# A nanobody against peptide deformylase

The starting design is a nanobody that sits with its CDR3 loop against loops and helices of peptide deformylase from the Parcubacteria group, while CDR2 and the framework lean on the target's strands. The structures and binding effects described here are a prediction model's estimates, plausible but not measured.

Target sequence: MKKILQKENSILRKVAQEVPIKEIGSAKIKKIIKEMTEALANEPEGVALAAPQIGYGLRLFIVAKHKLSQEENPLAGGEFLIFINPKILKTSQKKVFLKEGCLSLTGIYKEIWRKEKALIEAYDENGKKFRRGASGLLAEIIQHEVDHLNGILFIDKK

Starting nanobody: QVQLQESGGGLVQPGGSLRLSCAASGDISSFDTVGWYRQAPGHQRELVAVKTSDGDSPYTESVKGRFTISRDNARKMVYLQMNSLKPEDTAVYYCNARKYDEKYTFGRKTDYWGQGTQVTVSS

This is the structural model for those sequences.
């Protein structure tokens, strides 16, 4: 199982590279996604994970679906949202002030400003392009995880 | 668990001042934030000002320098001093207390709201 890298690791400060479109759905990318889902599932506090946090400089992040609904009885099989080569196309003007932590900044929490809504474009694990509007928790996660792909940590905010 | 009661709203001329008060039914020191939100007709509710547990006081940009939030834990009160009021400040103002679930990196929040108090700045 891959270790979740901490804020001192230089990979967290680099801009991640896009996954070549032809490689989406390959055994290589499927293996990376599996490692990410295993690493995230092993963290009780974890809601989402970006590939650089386990040592891959790729533009890829995942979200645990059952953590979005905040259900007490999570779905069997650990369903995940998968975002490959994500782009935030637009965000709302309205901001919200929210408390965040990060698996790569153990024990550190900070209240920061985030945009309330976001529109994201990405590829799924099968190479299908999609767009998704988000608000609330998912919008916060999207901004946090895309920041990771650009070498930005939540402690840099405000 | 906690009940919040606002007071101090009303009609005021542009450039005027109001002080909003929020009385809490219980201890407010255990919340992650306490403070004020507002909602104008046809708009979504927005943060105005909060006090964090560390004593920080974030404000929305449009009120910086004009509004001041304070709290009195002994009296279980939260205050919003509003100076240099503008017609754009017209809204229902809500007192809020918020806790976060400390178990998650993106924690669940629980909000406690007051009933709201109307502030009207005449044009």
């Amino acid at each position: 199982m891959k270790k979740i890298l901490q804020k001192e690791n230089s990979i967290l400060r680099k801009v991640a590279q896009e996954v070549p479109i032809k490689e989406i759905g390959s055994a290589k990318i499927k293996k990376i996604i599996k490692e990410m889902t295993e690493a995230l599932a092993n963290e009780p506090e974890g809601v989402a994970l970006a590939a650089p946090q386990i040592g891959y400089g790729l533009r890829l992040f995942i979200v645990a679906k059952h953590k979005l609904s905040q259900e007490e009885n999570p779905l069997a099989g650990g369903e995940f949202l998968i975002f490959i080569n994500p782009k935030i196309l637009k965000t709302s003007q309205k901001k919200v002030f929210l408390k965040e932590g990060c698996l790569s900044l153990t024990g550190i929490y900070k209240e920061i400003w985030r945009k309330e809504k976001a529109l994201i474009e990405a590829y799924d694990e099968n190479g299908k392009k999609f767009r998704r509007g988000a608000s609330g928790l998912l919008a916060e996660i999207i901004q946090h995880e895309v920041d990771h792909l650009n070498g930005i940590l939540f402690i840099d905010k405000k | 668990q906690v009940q919040l009661q606002e007071s101090g709203g009303g009609l005021v001329q542009p450039g005027g001042s109001l002080r909003l008060s929020c009385a809490a039914s219980g201890d407010i020191s255990s919340f992650d934030t306490v403070g004020w939100y507002r909602q104008a007709p046809g708009h979504q509710r927005e943060l105005v000002a909060v006090k964090t547990s560390d004593g920080d006081s974030p404000y929305t940009e449009s009120v910086k320098g004009r509004f001041t939030i304070s709290r009195d834990n002994a009296r279980k009160m939260v205050y919003l001093q509003m100076n240099s009021l503008k017609p754009e400040d017209t809204a229902v103002y809500y007192c809020n207390a918020r806790k976060y679930d400390e178990k998650y990196t993106f924690g669940r929040k629980t909000d406690y709201w007051g009933q709201g108090t109307q502030v009207t700045v005449s044009s």

Numbering runs sequentially along each chain and follows no antibody scheme. In CDR3, F106 nestles among target V47, E100, L137, E140, I141 and H144, and T105 forms backbone hydrogen bonds with target E45 and G101. Binder D32 and Y100 engage target K99. Binder V50, T52 and P58 cover target F97, and framework L47 rests against target W113.

## Round 1: Y104I, F106Y, R108E

With Y104I, F106Y and R108E in CDR3, the modelled interaction gets much weaker, and the start remains the running best. Originally, binder Y104 meets target E45 and K67, R108 meets target Q70, and F106 fills its pocket. The variant cannot be placed reliably. A hydroxyl may be hard to accommodate in that pocket, but any of the mutations could be responsible.

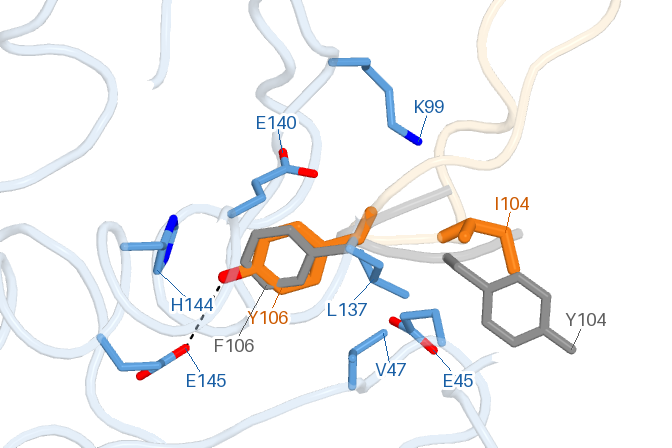
Binder F106Y and Y104I near target E45, V47, L137 and H144, with old side chains gray, new ones orange and target residues blue. Throughout, dashed lines are the polar contacts of just the one model drawn; a bond that most other predictions lack is treated as absent in the text.

## Round 2: T33N, R108G

The variant carrying T33N and R108G is predicted to bind more tightly and becomes the running best. In CDR1, T33 only grazes target E111, whereas N33 hydrogen-bonds to it, probably because the amide reaches farther. Binder Y100 also gains a hydrogen bond to that glutamate.

In CDR3, G108 gives up the contact with target Q70. The D32 salt bridge and Y100 hydrogen bond to target K99 also go, as does V50's contact with target F97. The gains may outweigh these losses, though neither mutation can be credited alone.

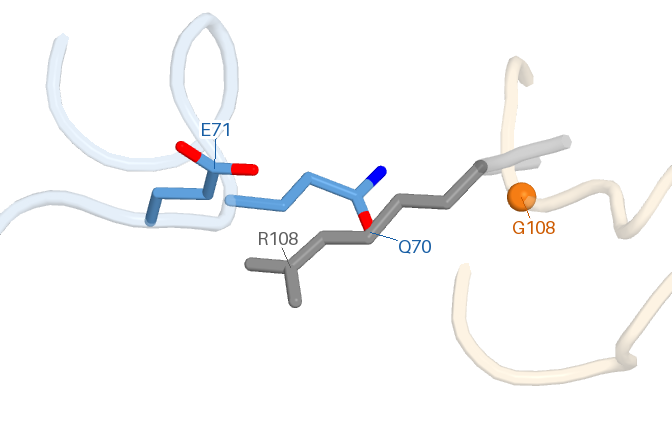
Binder R108G beside target Q70 and E71.

## Round 3: G107P

G107P makes the modelled interaction much stronger and is carried forward. This CDR3 glycine only brushes target L137, but proline lies against target K99, E100 and Y109. Binder D32 and Y100 recover their bonds to target K99, and binder E102 now touches it too. The proline ring adds contact surface and restricts the backbone, so it plausibly holds the loop in a shape that fits.

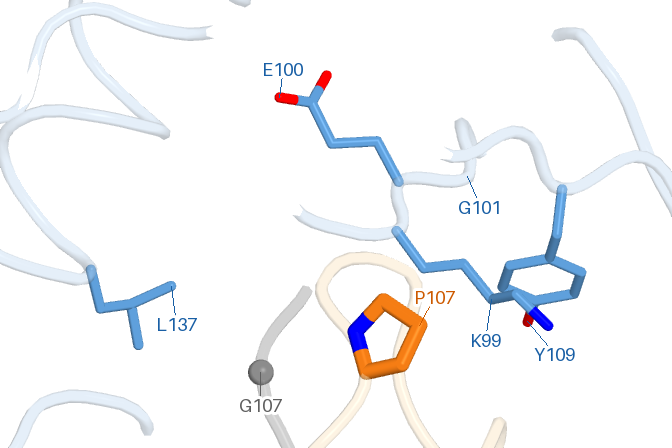
Binder G107P with target K99, E100, Y109 and L137.

## Round 4: F31M, P58G, P107G

F31M, P58G and P107G together greatly weaken predicted binding and are discarded. CDR1 position 31 has no lasting target contact either way. In CDR2, G58 loses proline's contacts with target F97 and W113, while G107 merely skims target Q70 and K99. Binder Y100 and E102 lose hydrogen bonds as well. Replacing prolines with glycines probably costs both surface and rigidity, consistent with round 3.

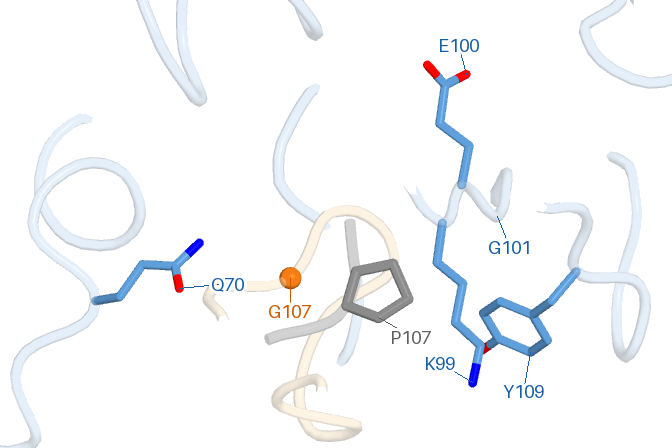
Binder P107G with target Q70, K99, E100 and Y109.

## Round 5: R98Y

The R98Y variant is predicted to bind far more weakly, so the running best stands. R98, in CDR3, donates a hydrogen bond to the backbone of target F97. Tyrosine may lack the reach and flexibility to replace it, but the variant yields no dependable arrangement in which to check this.

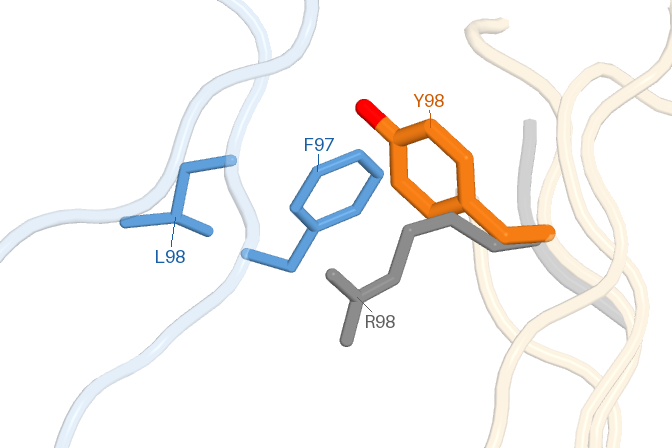
Binder R98Y, laid onto the earlier design's pose, beside target F97 and L98.

## Round 6: E102L

E102L leaves the modelled interaction essentially unchanged and is not adopted. Leucine loses this CDR3 glutamate's salt bridge with target K99 but keeps the contact and backbone hydrogen bond with target Y109. The salt bridge therefore seems to add little, as is common when water competes for the charges.

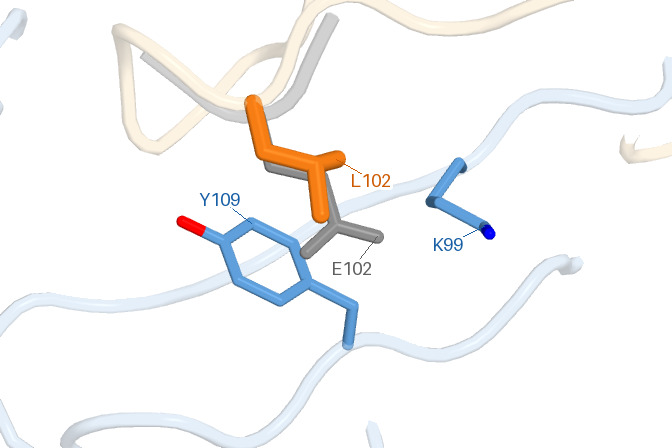
Binder E102L beside target K99 and Y109.

## Round 7: Y59R, R98S, F106M

Combining Y59R, R98S and F106M makes the modelled interaction far weaker, and none is kept. The nanobody adopts a different pose, in which none of the new residues holds a steady contact. Gone are Y59's light touch on target W113, R98's bond to target F97, and the pocket contacts of F106. The rearrangement obscures what each mutation costs.

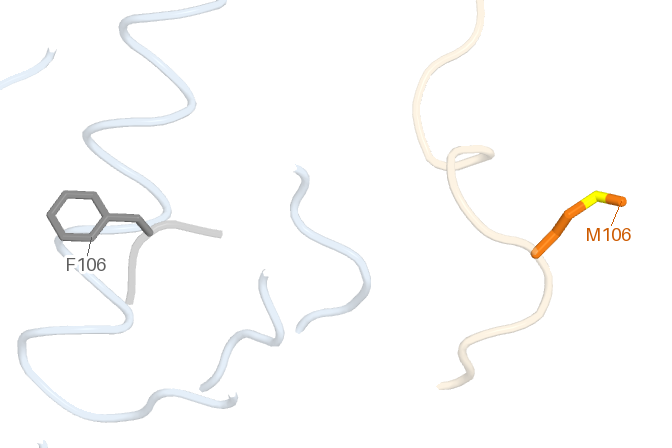
Binder F106M, with the old binder laid onto the new pose and no target residue close enough to draw.

## Round 8: Y100R

Y100R sharply weakens predicted binding and is dropped. This CDR3 tyrosine lies against target K99 and E111, hydrogen-bonding to E111 and to the K99 backbone. Arginine could in principle pair with the glutamate, yet no trustworthy pose emerges. Loss of the aromatic ring is one possible explanation.

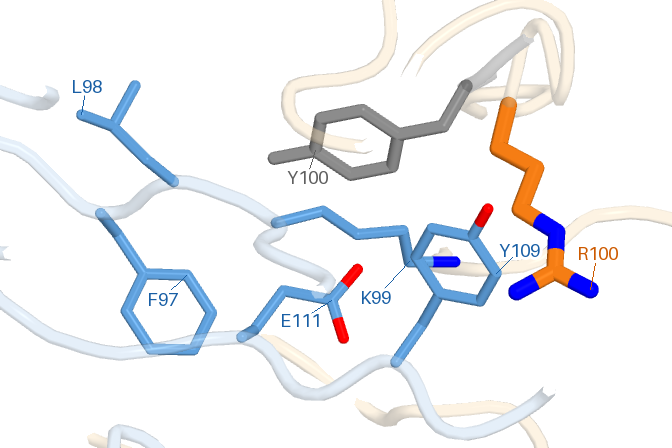
Binder Y100R with target L98, K99, Y109 and E111.

## Round 9: Y104I, T105H, F106L

With Y104I, T105H and F106L, the nanobody is predicted to bind much more weakly, leaving the running best in place. I104 keeps target E45 and V47 but loses K67, and binder L47 parts from target W113. However, H105 preserves the backbone pairing and adds hydrogen bonds to target C102 and L103, while L106 reaches the same residues as phenylalanine.

These contacts do not readily explain so large a drop. Leucine may touch the pocket walls without filling the space as well.

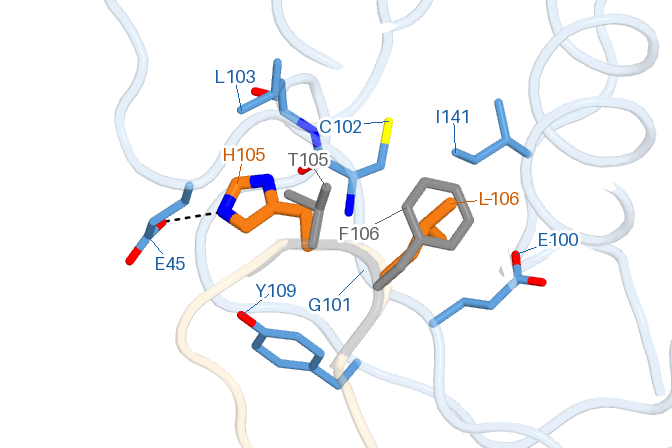
Binder T105H and F106L with target E45, G101, C102, L103 and I141.

## Round 10: Y100D

The modelled interaction gets much weaker with Y100D, which is rejected. Aspartate forms a salt bridge with target K99, but loses tyrosine's hydrogen bonds and puts a negative charge near target E111. Together with round 8, this suggests that a site flanked by opposite charges suits a neutral ring better than a charge of either sign.

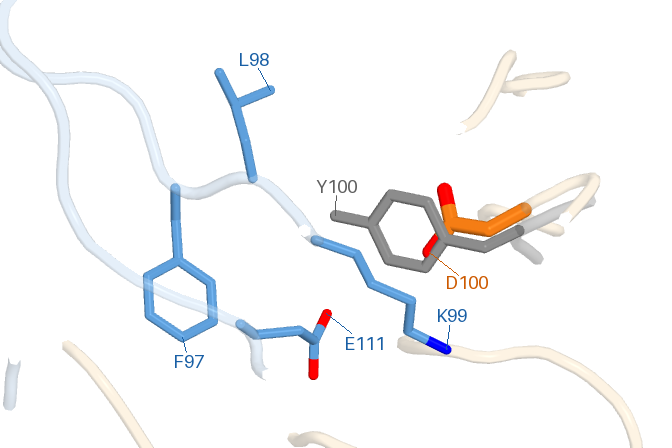
Binder Y100D with target F97, L98, K99 and E111.

## Round 11: Y100W

Y100W is predicted to bind about as tightly as the running best, which keeps its tyrosine. Tryptophan covers target L98, K99 and E111 and still hydrogen-bonds to E111. The bond to the target K99 backbone disappears, along with binder D32's salt bridge and binder K109's contact with target L98. Another aromatic hydrogen-bond donor apparently serves well enough.

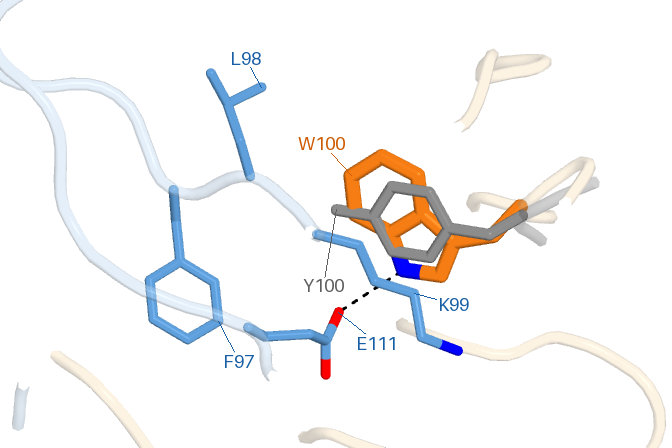
Binder Y100W with target F97, L98, K99 and E111.

## Round 12: K103R, F106Q

K103R and F106Q make the modelled interaction far weaker and are set aside. Binder position 103 scarcely reaches target E45 with either side chain. Q106 retains target V47, L137 and E140 but loses E100, I141 and H144, and the pose shifts. A polar amide in a partly hydrophobic pocket is the likelier cause, though it is not tested alone.

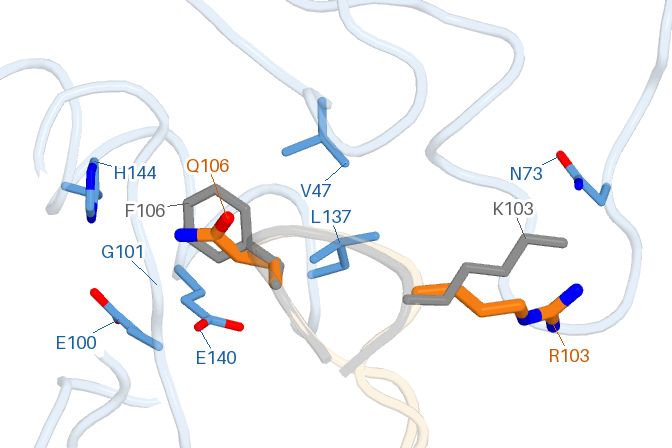
Binder F106Q and K103R with target V47, E100, L137, E140 and H144.

## Round 13: E102R, T105R

The E102R and T105R variant is predicted to bind more weakly and is not retained. R102 still touches target Y109 but loses the backbone hydrogen bond there and the salt bridge to target K99. R105 keeps the backbone pairing and gains a salt bridge to target E45, while trading threonine's additional bond to the E45 backbone for one to target C102. A positive charge near target K99 or crowding around binder position 105 could explain the decline.

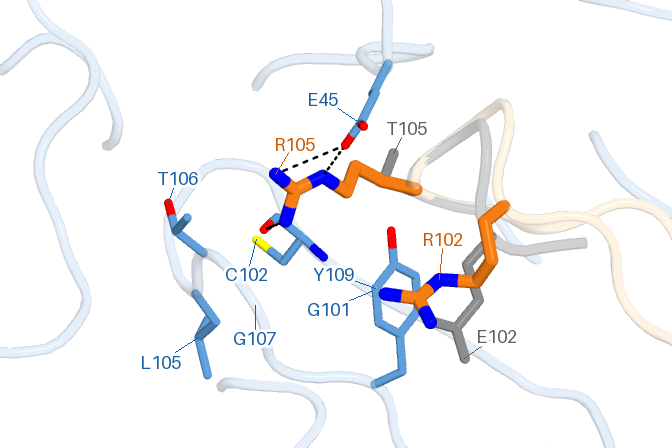
Binder T105R and E102R with target E45, G101, C102 and Y109.

## Round 14: Y59M, Y104W, G108R

With Y59M, Y104W and G108R, the modelled interaction gets stronger, giving a new running best. W104 lies against target V47 and K67 but no longer E45. In CDR2, M59 stays marginal to target W113, and the restored R108 finds no stable partner. Framework Q44 gains a hydrogen bond to target K94, while Y100 loses its bond to target E111. The broader tryptophan ring may help, but the contacts do not settle where the gain comes from.

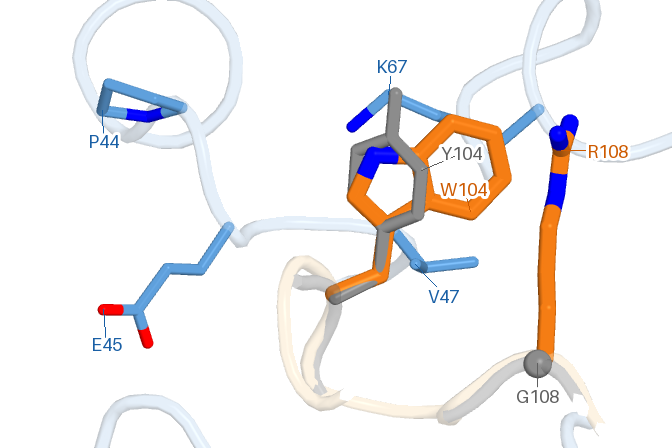
Binder Y104W and G108R with target P44, E45, V47 and K67.

## Round 15: E102T, F106K

E102T and F106K greatly weaken predicted binding, and neither is carried forward. T102 holds target Y109 but loses K99. K106 enters the pocket and hydrogen-bonds to the target G101 backbone, yet misses target I141, and CDR2 loses contacts with target F97 and W113. Since round 6 tolerates losing the salt bridge, burying lysine's charge is the more probable cost.

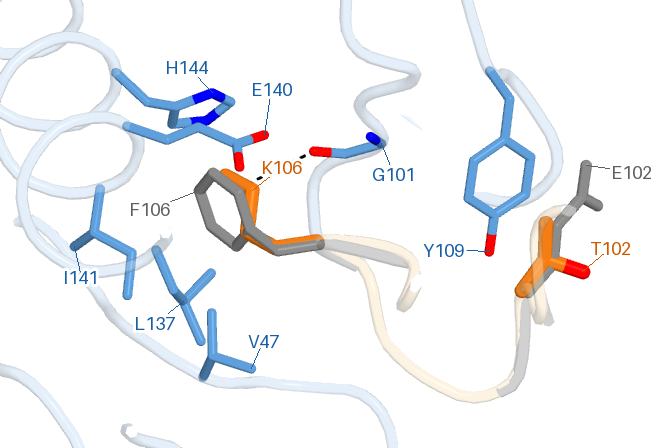
Binder F106K and E102T with target V47, G101, Y109, I141 and H144.

## Round 16: E102D

After E102D, predicted binding is about the same, and the running best keeps glutamate. The shorter acid preserves the salt bridge to target K99 and the backbone bond to target Y109, although binder Y100 loses touch with target E111. As with leucine, the exact side chain appears to matter little.

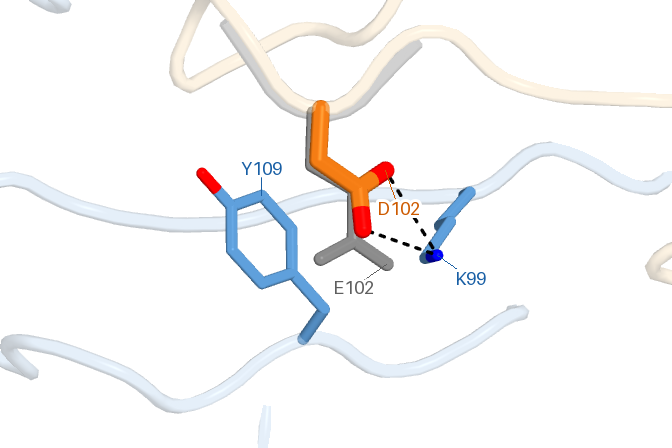
Binder E102D beside target K99 and Y109.

## The resulting design

The best design overall comes from round 14 and is predicted to bind far more tightly than the start, with a confidently modelled interface. It carries T33N, Y59M, Y104W and G107P, position 108 having returned to arginine.

Final nanobody: QVQLQESGGGLVQPGGSLRLSCAASGDISSFDNVGWYRQAPGHQRELVAVKTSDGDSPMTESVKGRFTISRDNARKMVYLQMNSLKPEDTAVYYCNARKYDEKWTFPRKTDYWGQGTQVTVSS

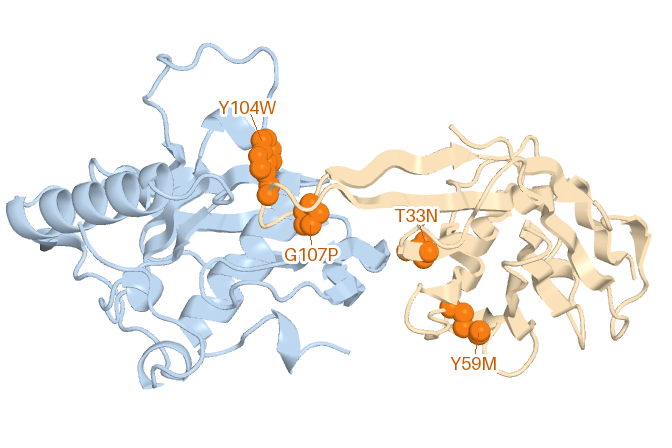
The whole final complex, with the target pale blue, the binder pale orange and side chains that differ from the start as orange spheres.

## What this target wants from a binder

The predictions favor a firmly shaped CDR3 with aromatic anchors. Binder F106 fills the pocket around target V47, L137 and I141, T105 pairs with the backbone of target E45 and G101, and P107 supplies the only gain traceable to a single mutation. Position 100 suits a neutral aromatic donor, tyrosine or tryptophan, and position 98 prefers arginine to tyrosine.

Around this core, binder N33 and W104 belong to improved combinations, while V50, T52, P58 and L47 cover the target's F97 and W113 patch. Position 102 accepts glutamate, aspartate or leucine, all of which keep the backbone bond to target Y109.

The predictions disfavor charge at binder position 100 and every tested combination that replaces F106 or T105 or turns the interface prolines into glycines. They also caution against trading a well-fitted side chain for a new salt bridge or hydrogen bond, since several variants gain one and are still predicted to bind more weakly.